# Learning a Binding Surface on a T9SS Type A Sorting Domain-Containing Protein

The target is a T9SS type A sorting domain-containing protein from the Bacteroidota/Chlorobiota group.

Target sequence: MTACDSQQQQDEFVSSASDTPSGFVRTDSNGAIVDDDKDDWRIAPIYGGKVRLDPPYPNPATVDFVTIPVTILEFNSIQGGLSLRARDASGNLRTLDDILDSSDPGAYIFRFSPALLARTGLIRLFIFDRLGELVSYGDLMVE

Starting binder sequence: NDEEAEKMRKELLKLAKKLLKKLKKLIDDDDDEDDEKKAAKRQGRALIRAVENNVVFNAELGIEAQIRTMEEFIEAIKKNIEELSQ

Co-folded model of the target and the binder:
Amino acid sequence: MTACDSQQQQDEFVSSASDTPSGFVRTDSNGAIVDDDKDDWRIAPIYGGKVRLDPPYPNPATVDFVTIPVTILEFNSIQGGLSLRARDASGNLRTLDDILDSSDPGAYIFRFSPALLARTGLIRLFIFDRLGELVSYGDLMVE
Amino acid sequence: NDEEAEKMRKELLKLAKKLLKKLKKLIDDDDDEDDEKKAAKRQGRALIRAVENNVVFNAELGIEAQIRTMEEFIEAIKKNIEELSQ
């Protein structure tokens, strides 16, 4: 039995992001968590203590803009920003929104229209840093 | 409900500003020479900027998300104070 290091934990986190979505964090329009799913929207091990993700709201989403709060706690923890992405019908990652100026601590957001997803149902979203490293992932129910 | 949430938001901001006063004193200590203390001071200055520029609340967030975000900032400030206090 060996203790996991942070790179092994990161590799396992990245691998789990390819699993089939099975649930989501239910939220209301004020950002209140109605029904939690602790496996969604976790922060990658390499960013632990530096960045926090809140679940998207509202979830399920319909026609209103969806907001994903991003709390940056550590100075210079994310250089170059963050990108929110989802796969299109061809399987290609497409950008939904970006946070470009993220070196300072602060309360940041992603905001996008569910119409950009062009489909309904349970859809996995991904957040990447500028170097392409996975920061977080989770599921949005689009109705 | 919104009135209670706004009251909580104001109380969290007051607490953050109180903690910042202590943090500023710790940053002004000239005795630190090691690299870890220098990094902790840079972090402390960044947290001070975030609170003083009022960027720890984002008005575009729903109020429940704003409260959670400020609670995270308060914990980060406390951690930074601990690191600088040894």
């Amino acid at each position: 039995m060996t203790a996991c290091d942070s790179q092994q934990q990161q590799d396992e986190f990245v691998s789990s992001a390819s699993d089939t979505p099975s649930g989501f964090v239910r939220t209301d329009s004020n950002g209140a968590i109605v029904d939690d799913d602790k496996d969604d929207w976790r922060i990658a091990p390499i960013y632990g203590g530096k960045v926090r993700l809140d679940p998207p709201y509202p979830n399920p989403a319909t026609v209103d803009f969806v907001t994903i709060p991003v709390t940056i706690l550590e100075f210079n923890s994310i250089q170059g920003g963050l990108s929110l992405r989802a796969r299109d019908a061809s399987g290609n990652l497409r950008t939904l929104d970006d946070i470009l100026d993220s070196s300072d601590p602060g309360a940041y957001i992603f905001r996008f229209s569910p119409a950009l997803l062009a489909r309904t149902g349970l859809i996995r979203l991904f957040i990447f840093d500028r170097l392409g490293e996975l920061v977080s992932y989770g599921d949005l129910m689009v109705e | 409900n919104d009135e209670e949430a706004e009251k909580m938001r104001k109380e969290l901001l007051k607490l953050a500003k109180k903690l910042l006063k202590k943090l500023k004193k710790l940053i002004d200590d000239d005795d630190d020479e090691d690299d870890e203390k220098k990094a902790a001071k840079r972090q402390g200055r960044a947290l001070i900027r975030a609170v003083e520029n009022n960027v720890v609340f984002n008005a575009e967030l729903g109020i429940e998300a704003q409260i959670r975000t400020m609670e995270e900032f308060i914990e980060a400030i406390k951690k930074n104070i601990e690191e600088l206090s040894q």

Every structure and every binding effect described here was computed, and none was measured.

## 1. Leu61Ile + Phe73Trp

The model suggests that Leu61Ile + Phe73Trp leaves affinity for the target far lower than before, so the starting design remains the current lead. There, the binder's Leu61, in a loop, packs against target Pro69 and Ile109. Its Phe73, on helix 3, packs against target Thr71, Leu73, Pro105 and Gly106. With both substitutions in place, the model cannot settle on a dependable binding arrangement. Tryptophan is bulkier than phenylalanine and may not fit the same space, but the two changes are not separated.

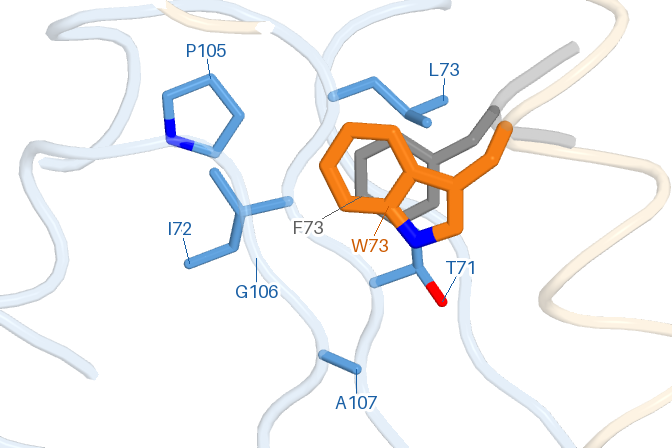
Close-up of Phe73Trp, with the old side chain in gray, the new one in orange and target residues including Thr71, Leu73, Pro105 and Gly106 in blue. In every panel, a dashed line is a polar contact in that particular model; only those that persist from model to model count as bonds in the text.

## 2. Val55Ala + Gly62Pro + Glu72Arg

Val55Ala + Gly62Pro + Glu72Arg: probably a better binder, by the model's reckoning, and this candidate becomes the current lead. In the loop, Ala55 keeps the backbone-to-backbone hydrogen bond with target Ala107, while Pro62 packs on target Asn30 and Tyr57. On helix 3, Glu72 had a salt bridge with target Arg52. Arg72 instead pairs with target Asp54, hydrogen-bonds to Thr71 and to the backbone of Leu53, and still packs on Arg52 and Leu73. The gain may owe something to arginine's long, charged side chain, which serves several neighbors at once, though the three substitutions arrive together.

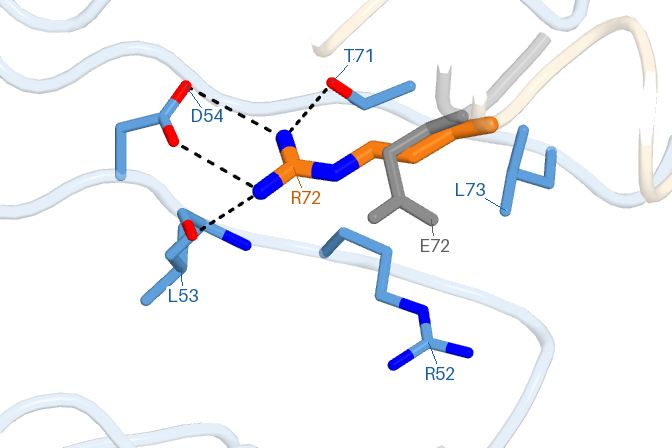
Close-up of Glu72Arg with target residues Arg52, Leu53, Asp54, Thr71 and Leu73.

## 3. Asn58Gln + Arg68His + Arg72Asn

The Asn58Gln + Arg68His + Arg72Asn candidate is set against the current lead, and its predicted binding is inferior; the lead stays. In the loop, Asn58 had hydrogen-bonded to the backbone of target Ala107, whereas Gln58 packs on Ile109 instead. On helix 3, His68 replaces a salt bridge to target Asp54 with a hydrogen bond. Asn72 keeps only its packing on target Arg52 and Leu73. A likely reason is that asparagine, short and uncharged, cannot replace arginine's salt bridge to Asp54.

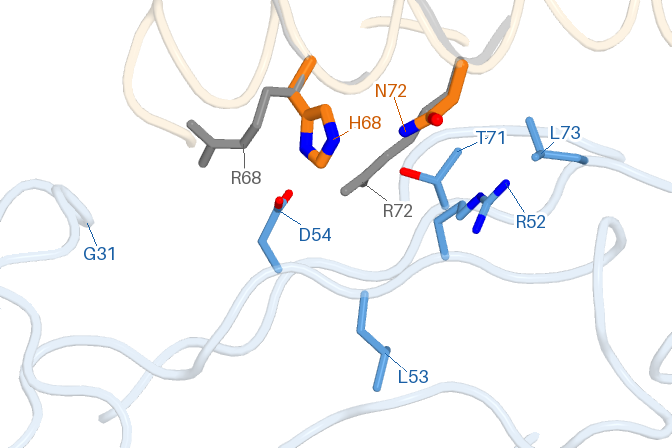
Close-up of Arg72Asn and Arg68His with target residues including Arg52, Leu53, Asp54 and Thr71.

## 4. Gln43Ile + Thr69Gln

Once Gln43Ile + Thr69Gln is made, the predicted interaction with the target is severely undermined, and the lead is kept. In the lead, the side chain of Gln43, on helix 2, hydrogen-bonds to the backbone of target Leu73 and Phe75 and packs on Glu74. Thr69, on helix 3, only grazes target Thr71 and Ala107. The model offers no reliable placement for the new pair. Isoleucine's hydrocarbon side chain cannot form Gln43's hydrogen bonds, which may contribute, but Thr69Gln could matter too.

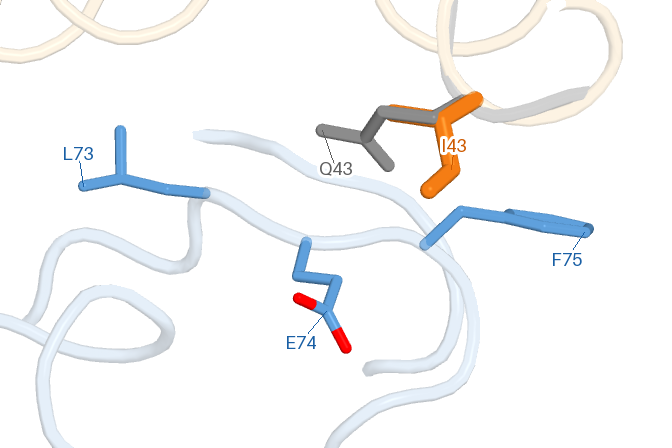
Close-up of Gln43Ile, laid onto the earlier design's pose, with target residues Leu73, Glu74 and Phe75.

## 5. Arg49Leu + Phe73Ser

The model suggests that Arg49Leu + Phe73Ser leaves affinity for the target far lower than before, and the lead does not change. Arg49, on helix 2, forms a salt bridge with target Asp104 in the lead, while Phe73 fills its place beside target Thr71, Leu73, Pro105 and Gly106. Neither replacement has a trustworthy modelled position. Leucine has no charge to offer Asp104, and serine is much smaller than phenylalanine; either loss, or both, may lie behind the result.

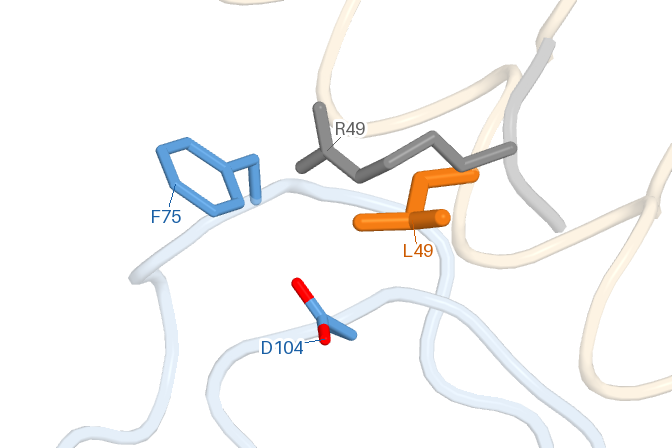
Close-up of Arg49Leu, laid onto the earlier design's pose, with target residues Phe75 and Asp104.

## 6. Val56Ala + Phe57Gln + Arg72Tyr

Val56Ala + Phe57Gln + Arg72Tyr: probably a worse binder, according to the model, so the lead stands. Both loop residues, Val56 and Phe57, touch target Ala107 only lightly to begin with. On helix 3, Tyr72 still packs on target Arg52, Thr71 and Leu73 and hydrogen-bonds to Asp54, but it cannot form arginine's salt bridge. Nearby, the loop's hydrogen bonds from Ala55 and Asn58 to Ala107 also disappear. New contacts, including a salt bridge from binder Glu75 to target Arg52, do not make up the difference in the prediction.

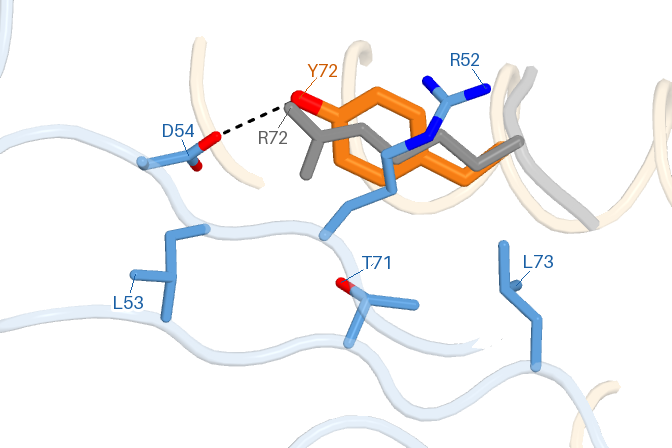
Close-up of Arg72Tyr with target residues Arg52, Leu53, Asp54, Thr71 and Leu73.

## 7. Asn58Phe + Glu60Gly

The Asn58Phe + Glu60Gly candidate is set against the current lead, and its binding is predicted to be inferior; it is not carried forward. Both positions lie in the loop. Phe58 merely brushes target Ala107, where Asn58 had packed and hydrogen-bonded to the backbone. Gly60 gives up Glu60's packing on target Ile109. Phenylalanine's side chain has no hydrogen-bonding group and glycine has no side chain at all, so both changes plausibly cost something.

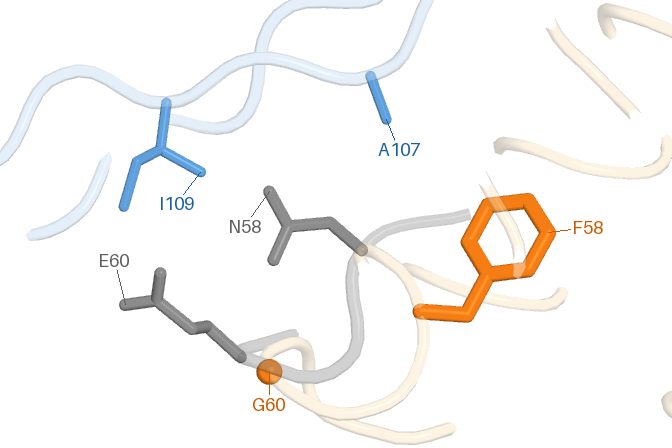
Close-up of Asn58Phe and Glu60Gly with target residues Ala107 and Ile109.

## 8. Asn58Leu + Glu60Trp + Thr69Ile

Once Asn58Leu + Glu60Trp + Thr69Ile is made, the predicted interaction with the target is weakened, and the lead remains in place. Loop residue Leu58 loses the hydrogen bond to the backbone of target Ala107, and Trp60 finds no steady partner. Ile69, on helix 3, does pack on Ala107, and binder residues Asn54 and Phe57 pick up new contacts nearby. Against that, Ala55 loses its backbone hydrogen bond and Leu61 its packing on target Pro69 and Ile109. The loop appears to trade established contacts for others that the model rates less highly.

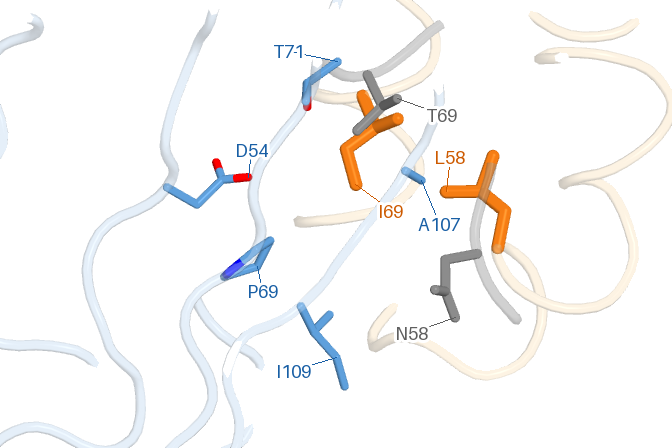
Close-up of Thr69Ile and Asn58Leu with target residues including Pro69, Thr71, Ala107 and Ile109.

## 9. Leu61Val + Arg68Phe + Phe73Ser

The model suggests that Leu61Val + Arg68Phe + Phe73Ser leaves affinity for the target far lower than before; the lead is retained. The lead has loop residue Leu61 against target Pro69 and Ile109, and helix 3 residues Arg68, paired with Asp54, and Phe73, packed around Leu73 and Pro105. No convincing arrangement emerges for the replacements. Phenylalanine cannot supply Arg68's charge, and serine cannot fill Phe73's volume, but the shares of blame remain unknown.

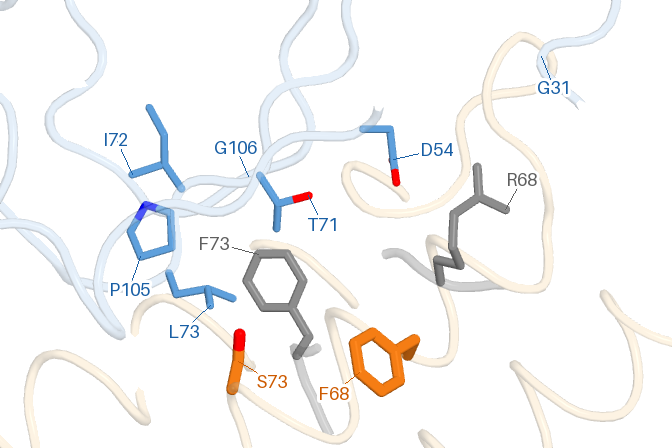
Close-up of Phe73Ser and Arg68Phe, laid onto the earlier design's pose, with target residues including Asp54, Thr71, Leu73 and Pro105.

## 10. Ala65Ile + Thr69Val

Ala65Ile + Thr69Val: probably a better binder, the model indicates, and this candidate becomes the current lead. Both positions are on helix 3. Ala65 had no steady contact with the target, whereas Ile65 packs on target Tyr57 and Pro69. Val69 touches Thr71 and Ala107 as lightly as Thr69 did. The new nonpolar contact made by Ile65 is the clearest explanation, though Val69 may also help in a way the contacts do not show.

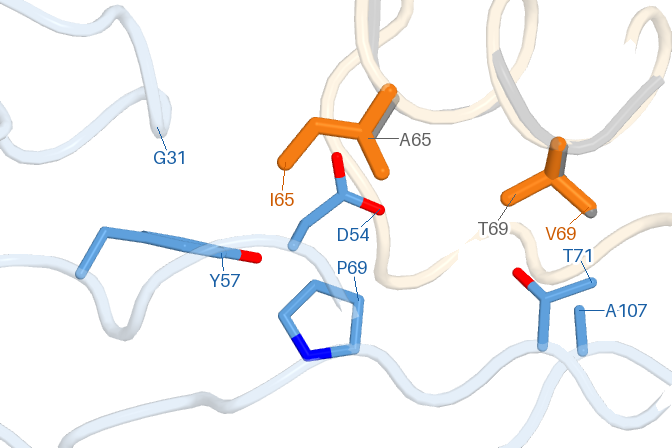
Close-up of Ala65Ile and Thr69Val with target residues including Tyr57, Pro69, Thr71 and Ala107.

## 11. Ile65Glu + Phe73Tyr

The Ile65Glu + Phe73Tyr candidate is set against the current lead, and its predicted binding is far inferior; the lead holds. On helix 3, Ile65 packs on target Tyr57 and Pro69, and Phe73 on Thr71, Leu73, Pro105 and Gly106. The model cannot place either replacement with confidence. Glutamate puts charge where a nonpolar side chain had been, and tyrosine adds a polar hydroxyl to phenylalanine's ring. Either could be unwelcome.

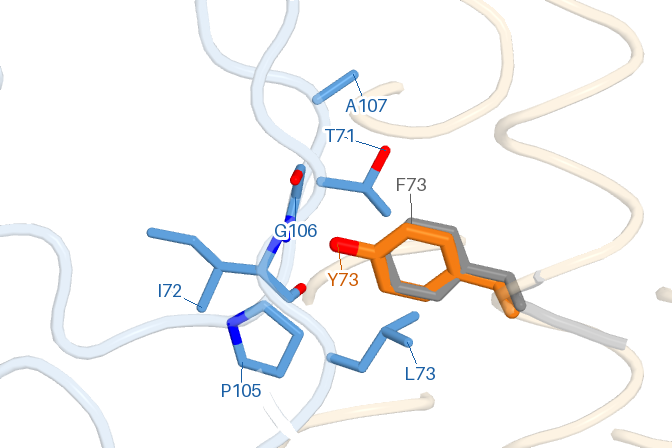
Close-up of Phe73Tyr, laid onto the earlier design's pose, with target residues including Thr71, Leu73, Pro105 and Gly106.

## 12. Ala55Gly + Phe57Asn + Glu60Lys

Once Ala55Gly + Phe57Asn + Glu60Lys is made, the predicted interaction with the target is preserved much as in the current lead, which is kept. All three positions are in the loop. Gly55 retains the backbone hydrogen bond with target Ala107, and Asn57 grazes Ala107 as Phe57 did. Lys60 gives up Glu60's salt bridge with target Arg111 for light touches on Tyr57 and Ile109. The contacts do not explain why that loss carries no evident penalty.

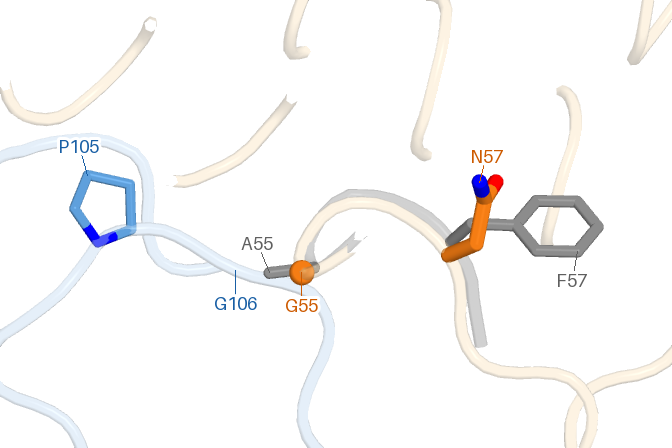
Close-up of Ala55Gly and Phe57Asn with target residues Pro105 and Gly106.

## 13. Gln43Val + Leu47Ile

The model suggests that Gln43Val + Leu47Ile leaves affinity for the target far lower than before, so the lead is unchanged. Both positions are on helix 2. Val43 still packs on target Glu74 but loses Gln43's hydrogen bonds to the backbone of Leu73 and Phe75, which a hydrocarbon side chain cannot make. Ile47 exchanges packing on target Pro105 for a faint touch on Leu73. Arg49's salt bridge with Asp104 vanishes as well.

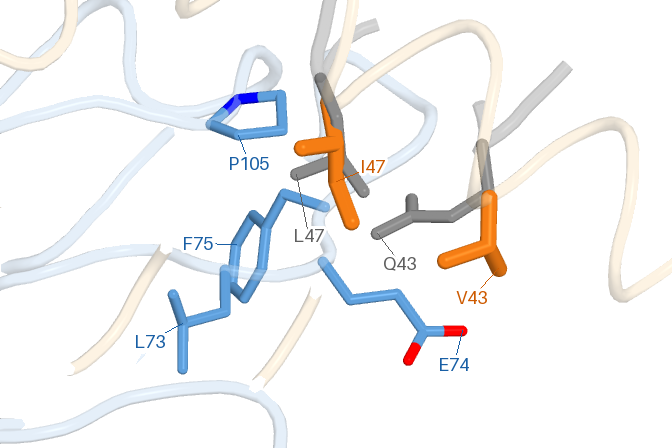
Close-up of Gln43Val and Leu47Ile with target residues Leu73, Glu74, Phe75 and Pro105.

## 14. Ala50Ile + Phe73His + Ala76Lys

Ala50Ile + Phe73His + Ala76Lys: probably a much worse binder, in the model's view, and the lead persists. Ala50, on helix 2, packs on target Pro105; on helix 3, Phe73 packs nearby and Ala76 lightly meets Leu73. The replacements have no credible modelled pose. Histidine is more polar than phenylalanine and may suit these largely nonpolar surroundings poorly, but the larger side chains at 50 and 76 could also be at fault.

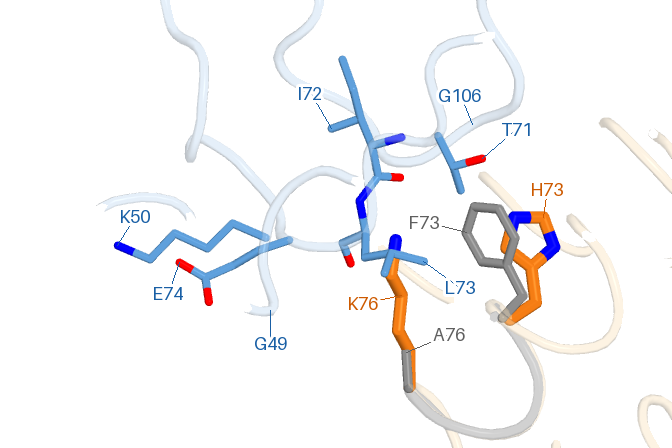
Close-up of Phe73His and Ala76Lys, laid onto the earlier design's pose, with target residues including Thr71, Leu73, Glu74 and Gly106.

## 15. Ala46Phe + Leu47Val + Phe73Ser

The Ala46Phe + Leu47Val + Phe73Ser candidate is set against the current lead, and its binding is predicted to be far inferior; the lead survives. On helix 2, Ala46 packs on target Phe75 and Pro105, and Leu47 on Pro105, while Phe73 approaches from helix 3. None of the new side chains receives a reliable position. The candidate adds bulk at 46 and removes it at 73, and either may disturb the packing around Pro105.

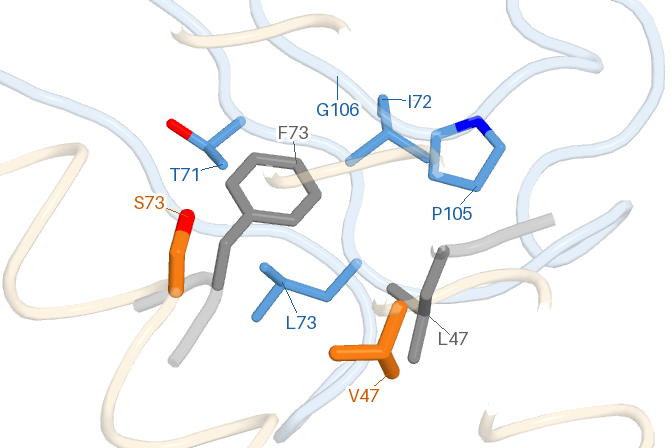
Close-up of Phe73Ser and Leu47Val with target residues including Thr71, Leu73, Pro105 and Gly106.

## 16. Ala46Val + Phe57Met + Glu60Gln

Once Ala46Val + Phe57Met + Glu60Gln is made, the predicted interaction with the target is weakened, and the lead stays. Val46, on helix 2, still packs on target Phe75 and Pro105. In the loop, Met57 loses Phe57's light touch on Ala107, and Gln60, being uncharged, cannot keep the salt bridge with target Arg111. Since Lys60 also lacks that bridge yet appeared in a candidate of similar predicted binding, its loss alone is a poor explanation.

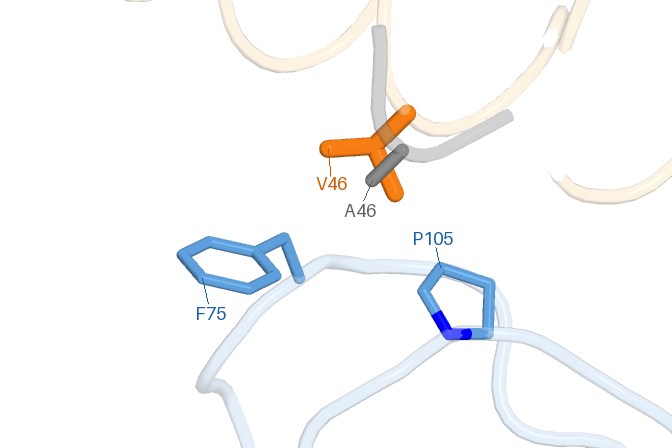
Close-up of Ala46Val with target residues Phe75 and Pro105.

## 17. Ala50Ser + Arg68Lys + Arg72Met

The model suggests that Ala50Ser + Arg68Lys + Arg72Met leaves affinity for the target far lower than before, so the lead is not replaced. On helix 2, Ser50 still packs on target Pro105 and gains a hydrogen bond to its backbone. On helix 3, Lys68 keeps the salt bridge with Asp54. Met72 packs on Arg52 and Thr71 but, lacking charge and hydrogen-bonding groups, loses arginine's polar links to Leu53, Asp54 and Thr71. That is the most visible loss, joined by Ile65's contact with target Tyr57.

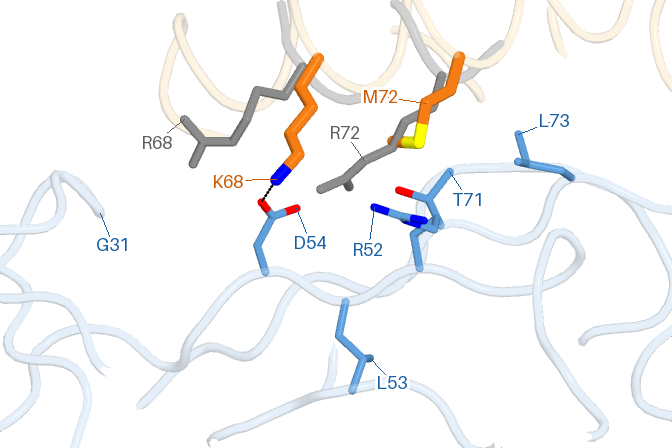
Close-up of Arg72Met and Arg68Lys with target residues including Arg52, Leu53, Asp54 and Thr71.

## The overall best design

The best design is the one that reached the lead with Ala65Ile + Thr69Val, built on Val55Ala + Gly62Pro + Glu72Arg. It is predicted to bind far better than the starting design.

Final binder sequence: NDEEAEKMRKELLKLAKKLLKKLKKLIDDDDDEDDEKKAAKRQGRALIRAVENNAVFNAELPIEIQIRVMERFIEAIKKNIEELSQ

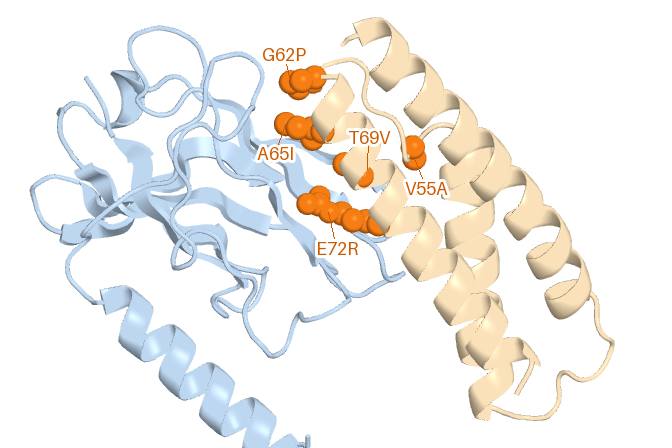
The whole final complex, with the target in pale blue, the binder in pale orange and the side chains that differ from the start as orange spheres.

## What this target wants from a binder

The predictions favor a phenylalanine at binder position 73, set among target Thr71, Leu73, Pro105 and Gly106. Every candidate with tryptophan, tyrosine, histidine or serine there fares far worse, although each carries other substitutions too.

Position 72 favors a long, positively charged side chain that can reach Asp54, Thr71 and the backbone of Leu53. Asparagine, tyrosine and methionine all appear in weaker candidates. Arg68 and Arg49, which pair with target Asp54 and Asp104, also look worth keeping; even Lys68, which preserves the salt bridge, appears in a much weaker candidate, for reasons that remain unclear.

On helix 2, position 43 favors glutamine, whose side chain hydrogen-bonds to the target's backbone; isoleucine and valine there both accompany large predicted losses. Around Pro105, small Ala46 and Ala50 and nonpolar Leu47 are the safer choices, though no substitution at these positions was tested alone.

In the loop, Asn58 is favored for its hydrogen bond to the backbone of Ala107, and Leu61 for its packing on Pro69 and Ile109. Position 55 tolerates alanine or glycine, and position 60 seems more forgiving of lysine than of glycine, tryptophan or glutamine. Near Tyr57, Pro62 and a nonpolar Ile65 are favored, while a charge at 65 is best avoided.